# Mutating an antibody against a PadR family regulator

An arginine on a β-strand, offering both a positive charge and a long flank to pack against, marks this site on a PadR family transcriptional regulator from Actinomycetes. The binder is an antibody Fv. All structures and outcomes here are computed, and none has been checked by experiment.

Target sequence: MVDDPSPDWPAPWVRAALSTAVLAALQEEPQHGYGIAVALERRGFGRPRGGSLYPLLGGLEDEGLIAASWADGAGGPRRRVYRLTDPGHRRLQEDRDRWRALVDALGDHPPAPADADEPTDSDEPRSPTPR

Starting antibody: VH: DVQLQESGPSLVKPSQTLSLTCSVTGDSVSRKSWSWIRKFPGNRLEYMGFVLVDGIIGYNPSLKSRISITRDTSKNQYYLDLNSVTTEDTATYYCANFYLAYWGQGTLVTVSA VL: DIVLTQSPATLSVTPGNSVSLSCRASQSIDTFLHWYQQKSHESPRLLIKYASTLVSGIPSRFSGSGSGTDFTLSINSVETEDFGMYFCQQDKDLPMTFGGGTKLEIK

A model of the two together, with the target as the first chain:
């Protein structure tokens, strides 16, 4: 078996971000469970087994972040079609913002104090021409 | 900027197969999920079925034995075949994206002898 | 299938007045309810998604509310361009289903 080249994220990172990665996989188009697994693999999260993926999908559905319905196809077994909800879109954006902030907190720049006075007093609304 | 346009016959005889084409411009047919919908005389809308981006197809159970939805990436089109039509299949047929956010112009298909 | 019942079937209104259109679902669809306008010889136009989210480019006189089984589309100060058919549509379950429509016409 040969997998496509992809990022090899550390397992603890995959576990921490997998729910966000599922939301990202559903952002543009509905997918069934296999399609989600393929999308996760392309993003470097590996192909989760059904024993771990489907409980995660169930949890996201219980939170109202994704929705699923049974589809009657042209033949073969019925399949659940998963879609991102409006709350799911908002959670995905919030998660992306928080991951970005985490990266900043790990960087060389100290976080700004929450109540620090910014030097807004020097931001005069006047033209920058010399006076 | 995605546009959809239905094409096909405007008149079909009972017992024949109704075949329609949706031509997609502004995006690849394989990057989106697509739907077929029809509107009967009297303004009743019926969702017919879909094809997902990964190729999975779903049909309205009311049409299950008669409907086929396919796509052709090389022509950037997707298709509706409805078998064994009757006069009750007279309707305006629309293609749309899966979420029904943007629609084609619609094409009237009349089924009569 | 989830049945959507729209009322009234026809609503006559003088431009400038406000109206509310009703859609009731046969079972809970949470907020998976969308509203469309269709004028004669045109394709349906999405107005409101997920019960209350106004679609970009739709005038702010349109608004939606509700969750579960009871939903309302409101048009504040109806304009002459607003006359036509209005449909609700659910995508909580497949197949997606539509309401029977409300015709908004000039009084």
């Amino acid at each position: 078996m040969v997998d496509d080249p992809s990022p090899d994220w550390p397992a603890p990172w995959v576990r921490a971000a997998l729910s966000t990665a599922v939301l990202a996989a559903l952002q543009e188009e509905p997918q069934h469970g296999y399609g989600i697994a393929v999308a996760l693999e392309r993003r470097g999260f590996g192909r989760p087994r059904g024993g771990s993926l489907y409980p995660l999908l169930g949890g996201l559905e219980d939170e109202g972040l994704i929705a699923a319905s049974w589809a009657d196809g042209a033949g073969g077994p019925r399949r659940r079609v998963y879609r991102l909800t409006d709350p799911g879109h908002r959670r995905l954006q919030e998660d992306r913002d928080r991951w970005r902030a985490l990266v900043d907190a790990l960087g060389d720049h100290p976080p700004a104090p929450a109540d620090a006075d910014e030097p807004t007093d020097s931001d005069e609304p006047r033209s920058p021409t010399p006076r | 900027d995605v546009q959809l346009q239905e094409s096909g016959p405007s008149l079909v005889k009972p017992s024949q197969t109704l075949s329609l084409t949706c031509s997609v411009t502004g995006d690849s047919v394989s990057r989106k999920s697509w739907s077929w919908i029809r509107k009967f005389p009297g303004n009743r809308l019926e969702y017919m079925g879909f094809v997902l981006v990964d190729g999975i197809i779903g049909y309205n159970p009311s049409l299950k034995s008669r409907i086929s939805i396919t796509r052709d990436t090389s022509k950037n089109q997707y298709y509706l075949d409805l078998n064994s039509v009757t006069t009750e299949d007279t309707a305006t047929y629309y293609c749309a994206n899966f979420y029904l956010a943007y629609w084609g112009q619609g094409t009237l298909v009349t089924v009569s002898a | 299938d989830i049945v959507l019942t729209q009322s009234p079937a026809t609503l006559s209104v003088t431009p400038g007045n406000s109206v509310s259109l009703s859609c009731r679902a046969s079972q809970s669809i949470d907020t998976f309810l969308h509203w469309y306008q269709q004028k004669s010889h045109e394709s349906p136009r999405l107005l409101i998604k997920y019960a209350s989210t106004l679609v970009s480019g739709i005038p702010s006189r349109f608004s939606g509310s509700g969750s579960g089984t009871d939903f309302t589309l409101s048009i504040n100060s109806v304009e002459t361009e607003d006359f036509g058919m209005y449909f609700c549509q659910q995508d909580k379950d497949l197949p997606m289903t539509f309401g029977g429509g409300t015709k908004l016409e000039i009084k």

Numbering is sequential along each chain. Residues labelled heavy or light are the antibody's. Each mutant is built on the template, the best design so far, and compared with it.

## Mutant 1

Heavy leucine 52 to isoleucine and phenylalanine 98 to leucine accompany light tyrosine 50 to lysine and lysine 92 to proline. In that order, the old residues contact target Pro30 and Val81; Pro30 and Arg83; Asp86; and, through backbone hydrogen bonds, Ser69 and Arg83.

The mutant comes out far behind in the prediction, with no reliable binding pose. Proline may distort the light loop, but any of the mutations could be responsible.

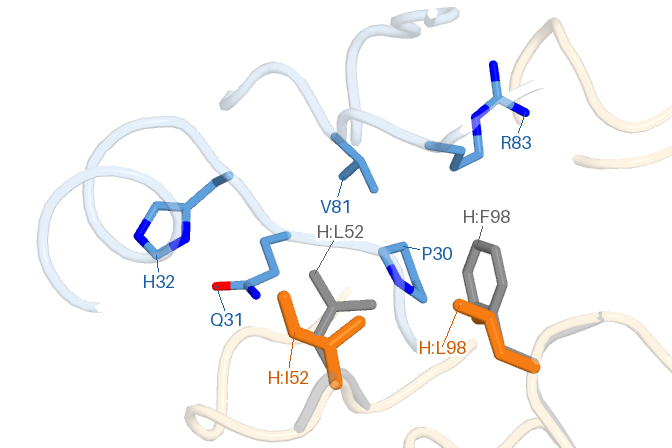
Heavy Ile52 and Leu98, overlaid on the template's pose near target Pro30, Val81 and Arg83, with old side chains gray, new ones orange and target residues blue. The close-ups each come from a single predicted structure, whose polar contacts are dashed; the text goes by what most predictions agree on, which may be fewer bonds.

## Mutant 2

The mutations are heavy aspartate 54 to asparagine and glycine 58 to threonine. The aspartate hydrogen-bonds to target His32, while the glycine grazes Asp72.

The prediction puts this pair far behind, and its placement is uncertain. Branched threonine might crowd the space glycine leaves, though its effect is not isolated.

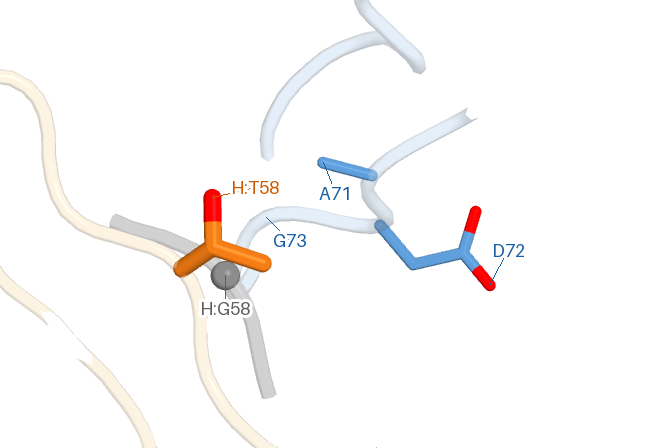
Heavy glycine 58 to threonine, beside target Ala71, Asp72 and Gly73.

## Mutant 3

Heavy glycine 58 to alanine joins heavy tyrosine 59 to leucine. The glycine skims target Asp72; the tyrosine bonds to it backbone to backbone and rests on Ala74.

The result is about level, so the template stays. Leucine preserves both tyrosine contacts. Heavy Ala58 and light Leu94 now touch target Ala71, while heavy Phe50 leaves it and heavy Ile56 leaves target His32. Gains and losses may cancel.

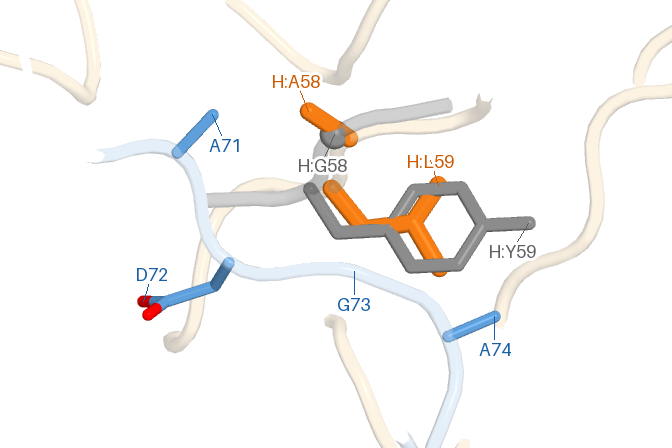
Heavy Ala58 and Leu59 along target Ala71 to Ala74.

## Mutant 4

Heavy aspartate 54 to tryptophan replaces the residue hydrogen-bonded to target His32.

This mutant comes out ahead in the prediction and becomes the template. Tryptophan hydrogen-bonds to target Gln31 and packs against His32, Gly35 and Val38. Its broad ring probably helps by covering a helix surface that aspartate cannot reach.

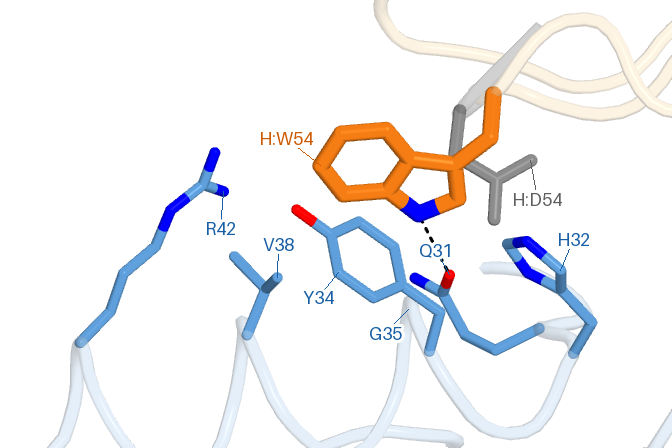
Heavy aspartate 54 to tryptophan, with target Gln31, His32, Gly35 and Val38.

## Mutant 5

Heavy valine 53 to lysine is paired with heavy tyrosine 59 to arginine. Valine lies against target Glu29; tyrosine contacts the Asp72 backbone, Gly73 and Ala74.

The pair falls far behind, without a dependable pose. Acidic neighbours evidently do not guarantee a welcome for positive charges, perhaps because these long side chains fit poorly.

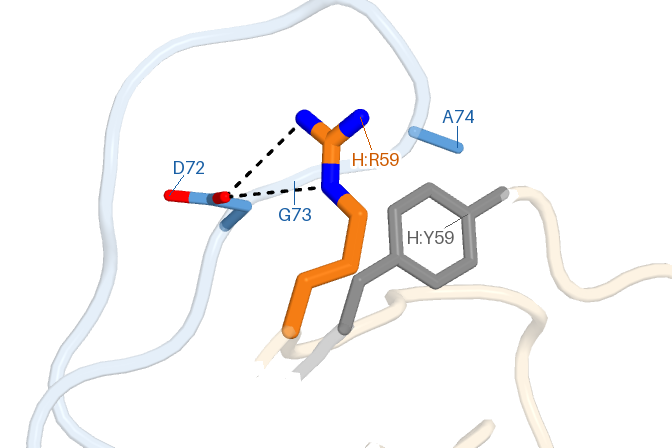
Heavy tyrosine 59 to arginine, near target Asp72, Gly73 and Ala74.

## Mutant 6

The heavy chain takes serine 33 to isoleucine, valine 53 to aspartate, tryptophan 54 to serine and phenylalanine 98 to valine. Serine hydrogen-bonds to target Glu29 and touches Pro30, valine meets Glu29, tryptophan spans Gln31 to Val38, and phenylalanine contacts Pro30 and Arg83.

In the prediction it ends far behind, with no settled pose. Losing a hydroxyl and aromatic surface while adding an acid beside target Glu29 offers several possible causes.

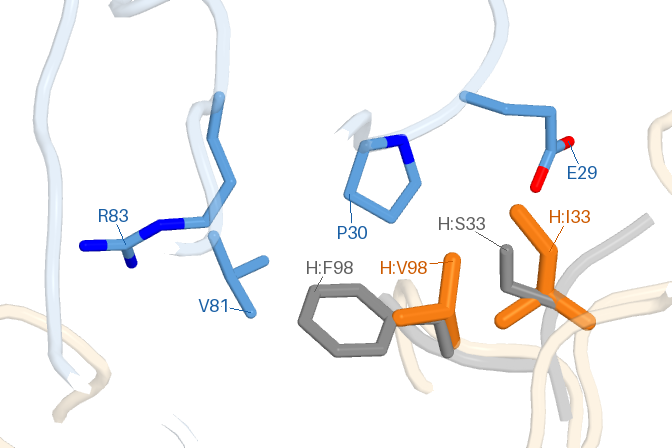
Heavy Ile33 and Val98, overlaid on the template's pose near target Glu29, Pro30 and Arg83.

## Mutant 7

The light chain receives tyrosine 50 to leucine, threonine 53 to histidine, aspartate 91 to isoleucine and lysine 92 to leucine. Tyrosine packs against target Asp86 and threonine hydrogen-bonds to it; the other two bond through their backbones to Arg83.

This combination trails far behind and cannot be placed reliably. Greasier side chains probably suit this charged patch poorly.

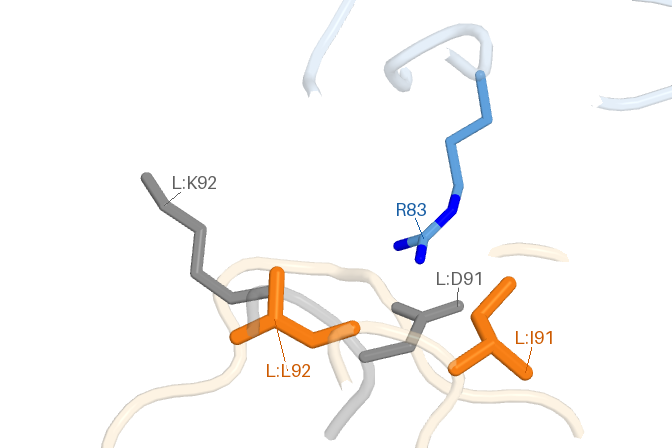
Light Ile91 and Leu92 beside target Arg83.

## Mutant 8

Heavy tyrosine 99 to leucine alters a residue lying against target Pro30 and Arg83.

Alone, it sends the design far behind in the prediction, leaving no convincing pose. A flat aromatic ring likely fits against proline and arginine in a way branched leucine cannot.

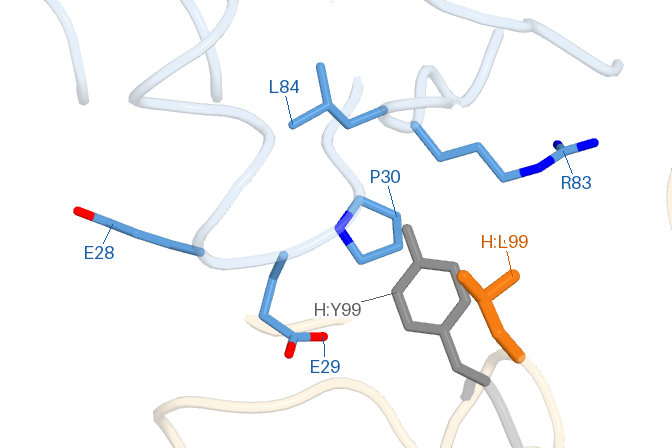
Heavy tyrosine 99 to leucine, with target Glu29, Pro30 and Arg83.

## Mutant 9

Heavy serine 33 to phenylalanine comes with light phenylalanine 32 to lysine. The serine contacts target Glu29 and Pro30; the phenylalanine covers Ala67 and Thr85.

The mutant lands far behind, its pose unresolved. As in mutant 6, a bulky residue removes the serine's hydroxyl, although lysine may also be a poor partner for target Ala67.

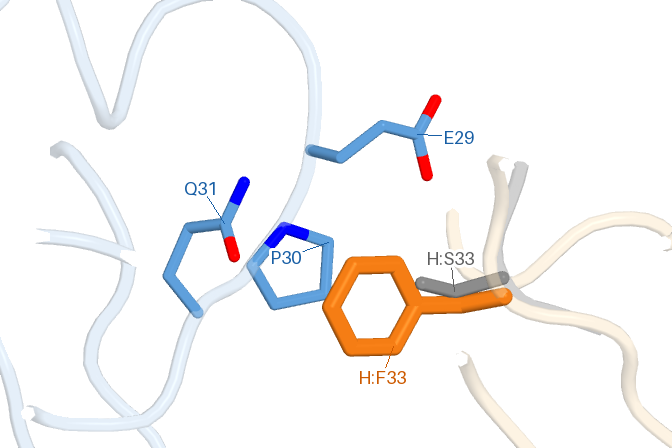
Heavy serine 33 to phenylalanine, overlaid on the template's pose near target Glu29, Pro30 and Gln31.

## Mutant 10

Heavy arginine 31 to aspartate and valine 53 to proline join light tyrosine 50 to serine and alanine 51 to threonine. Arginine brushes target Glu29, valine packs against it, tyrosine rests on Asp86, and alanine has no steady contact.

The prediction places this mutant ahead, making it the template. Light Ser50 hydrogen-bonds to target Asp86, heavy Pro53 grazes Pro30, and heavy Asp31 still brushes Glu29. Heavy Trp54 trades its bond to target Gln31 for packing on Tyr34. A small hydroxyl donor plausibly suits the carboxylate, but credit belongs to the set.

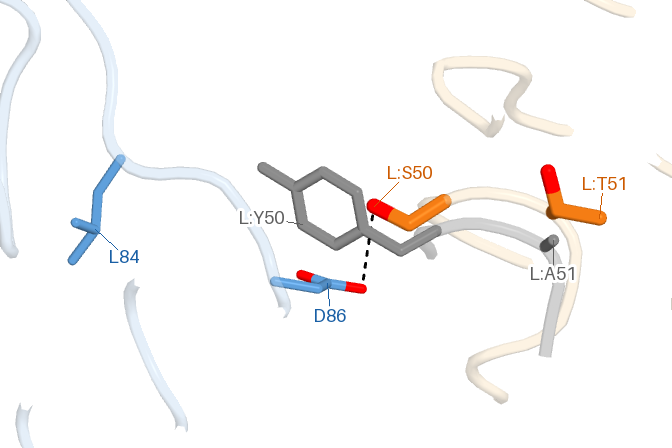
Light Ser50 and Thr51 near target Leu84 and Asp86.

## Mutant 11

Light aspartate 30 to lysine and proline 95 to leucine change residues with no lasting target contact.

The pair comes out ahead and is carried forward. Neither new residue engages the target. Light Leu94 replaces heavy Phe50 against target Val81, and heavy Tyr59 loses its hold on Asp72 and Gly73. A shift in loop shape is possible, but the contacts do not explain the gain.

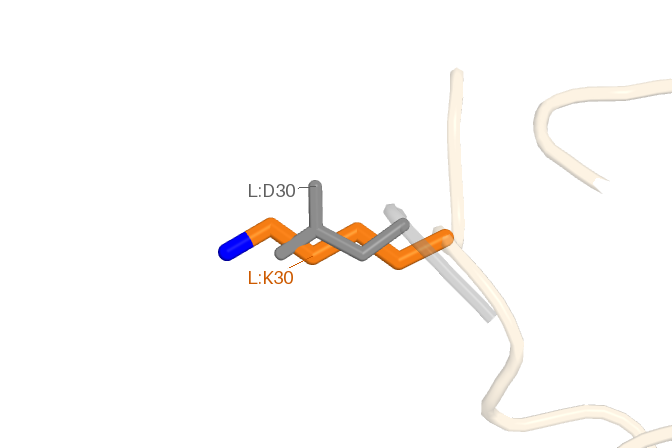
Light aspartate 30 to lysine, with no target residue close enough to draw.

## Mutant 12

Heavy valine 29 to isoleucine enlarges a residue that makes no steady target contact.

The prediction is essentially unchanged, and the template stands. Isoleucine also stays clear of the target. Heavy Asp31 gains a salt bridge to target Arg42, apparently worth little overall.

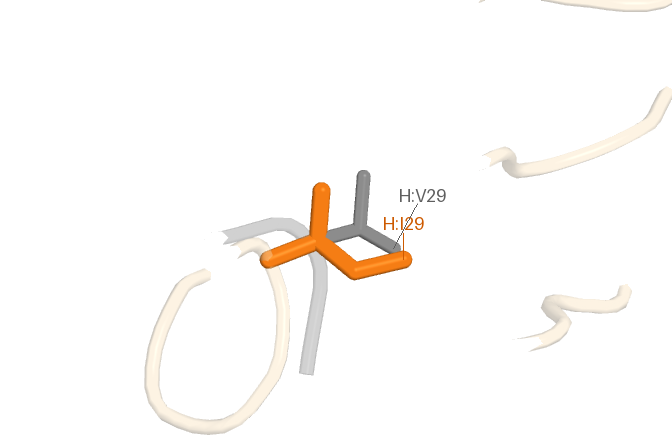
Heavy valine 29 to isoleucine, with no target residue within drawing range.

## Mutant 13

Light aspartate 91 to valine changes a residue that now holds target Arg83 by both a backbone hydrogen bond and a salt bridge.

The mutant comes out far behind. The backbone bond survives, but the salt bridge goes, as does heavy Tyr99's packing on target Arg83. The carboxylate probably both balances and positions the arginine, consistent with mutant 7.

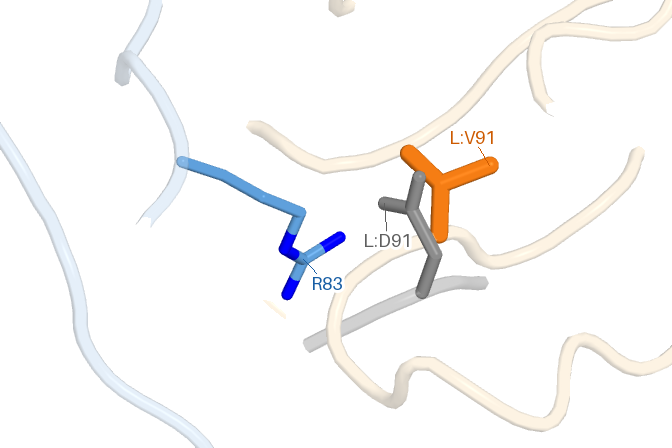
Light aspartate 91 to valine beside target Arg83.

## Mutant 14

Heavy leucine 100 to glycine accompanies light methionine 96 to lysine. Neither old residue steadily touches the target.

This mutant moves ahead in the prediction and becomes the template. The new residues make no steady contact either, so any benefit is presumably indirect.

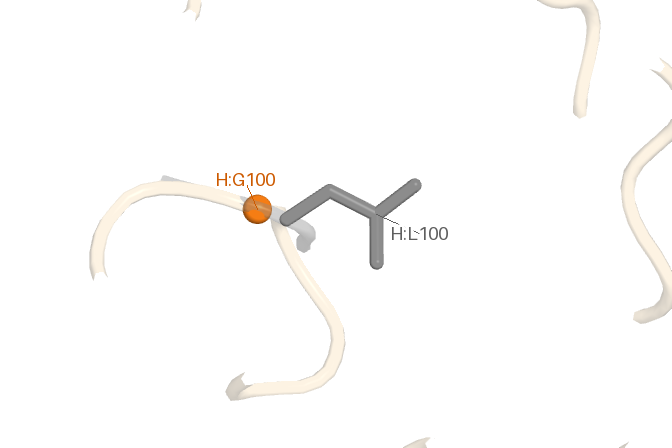
Heavy leucine 100 to glycine, with no target residue near enough to show.

## What the predictions favor

Mutant 14, which also carries the mutations of mutants 4, 10 and 11, is the best design. It comes out far ahead of the start, with a confidently predicted interface.

Final antibody: VH: DVQLQESGPSLVKPSQTLSLTCSVTGDSVSDKSWSWIRKFPGNRLEYMGFVLPWGIIGYNPSLKSRISITRDTSKNQYYLDLNSVTTEDTATYYCANFYGAYWGQGTLVTVSA VL: DIVLTQSPATLSVTPGNSVSLSCRASQSIKTFLHWYQQKSHESPRLLIKSTSTLVSGIPSRFSGSGSGTDFTLSINSVETEDFGMYFCQQDKDLLKTFGGGTKLEIK

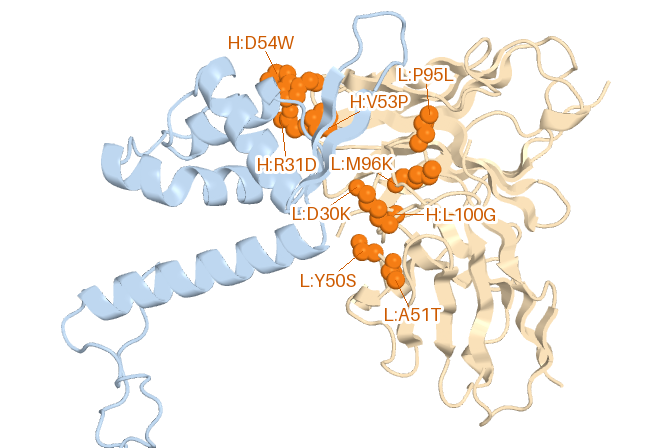
The final complex, with the target pale blue, the antibody pale orange and mutated side chains as orange spheres.

The predictions favor an acid at light 91 and an aromatic ring at heavy 99 around target Arg83, and tryptophan at heavy 54 against target His32 and the adjoining helix. Single mutations support all three.

With less direct evidence, they favor small hydroxyl residues at heavy 33 for target Glu29 and at light 50 and 53 for Asp86. Nonpolar side chains at heavy 52 and 98 and light 32 and 94 cover target Pro30, Val81, Ala67 and Ala71.

Avoid aliphatic replacements for the partners of target Arg83, and be wary of bulk at heavy 33 or charge at heavy 53.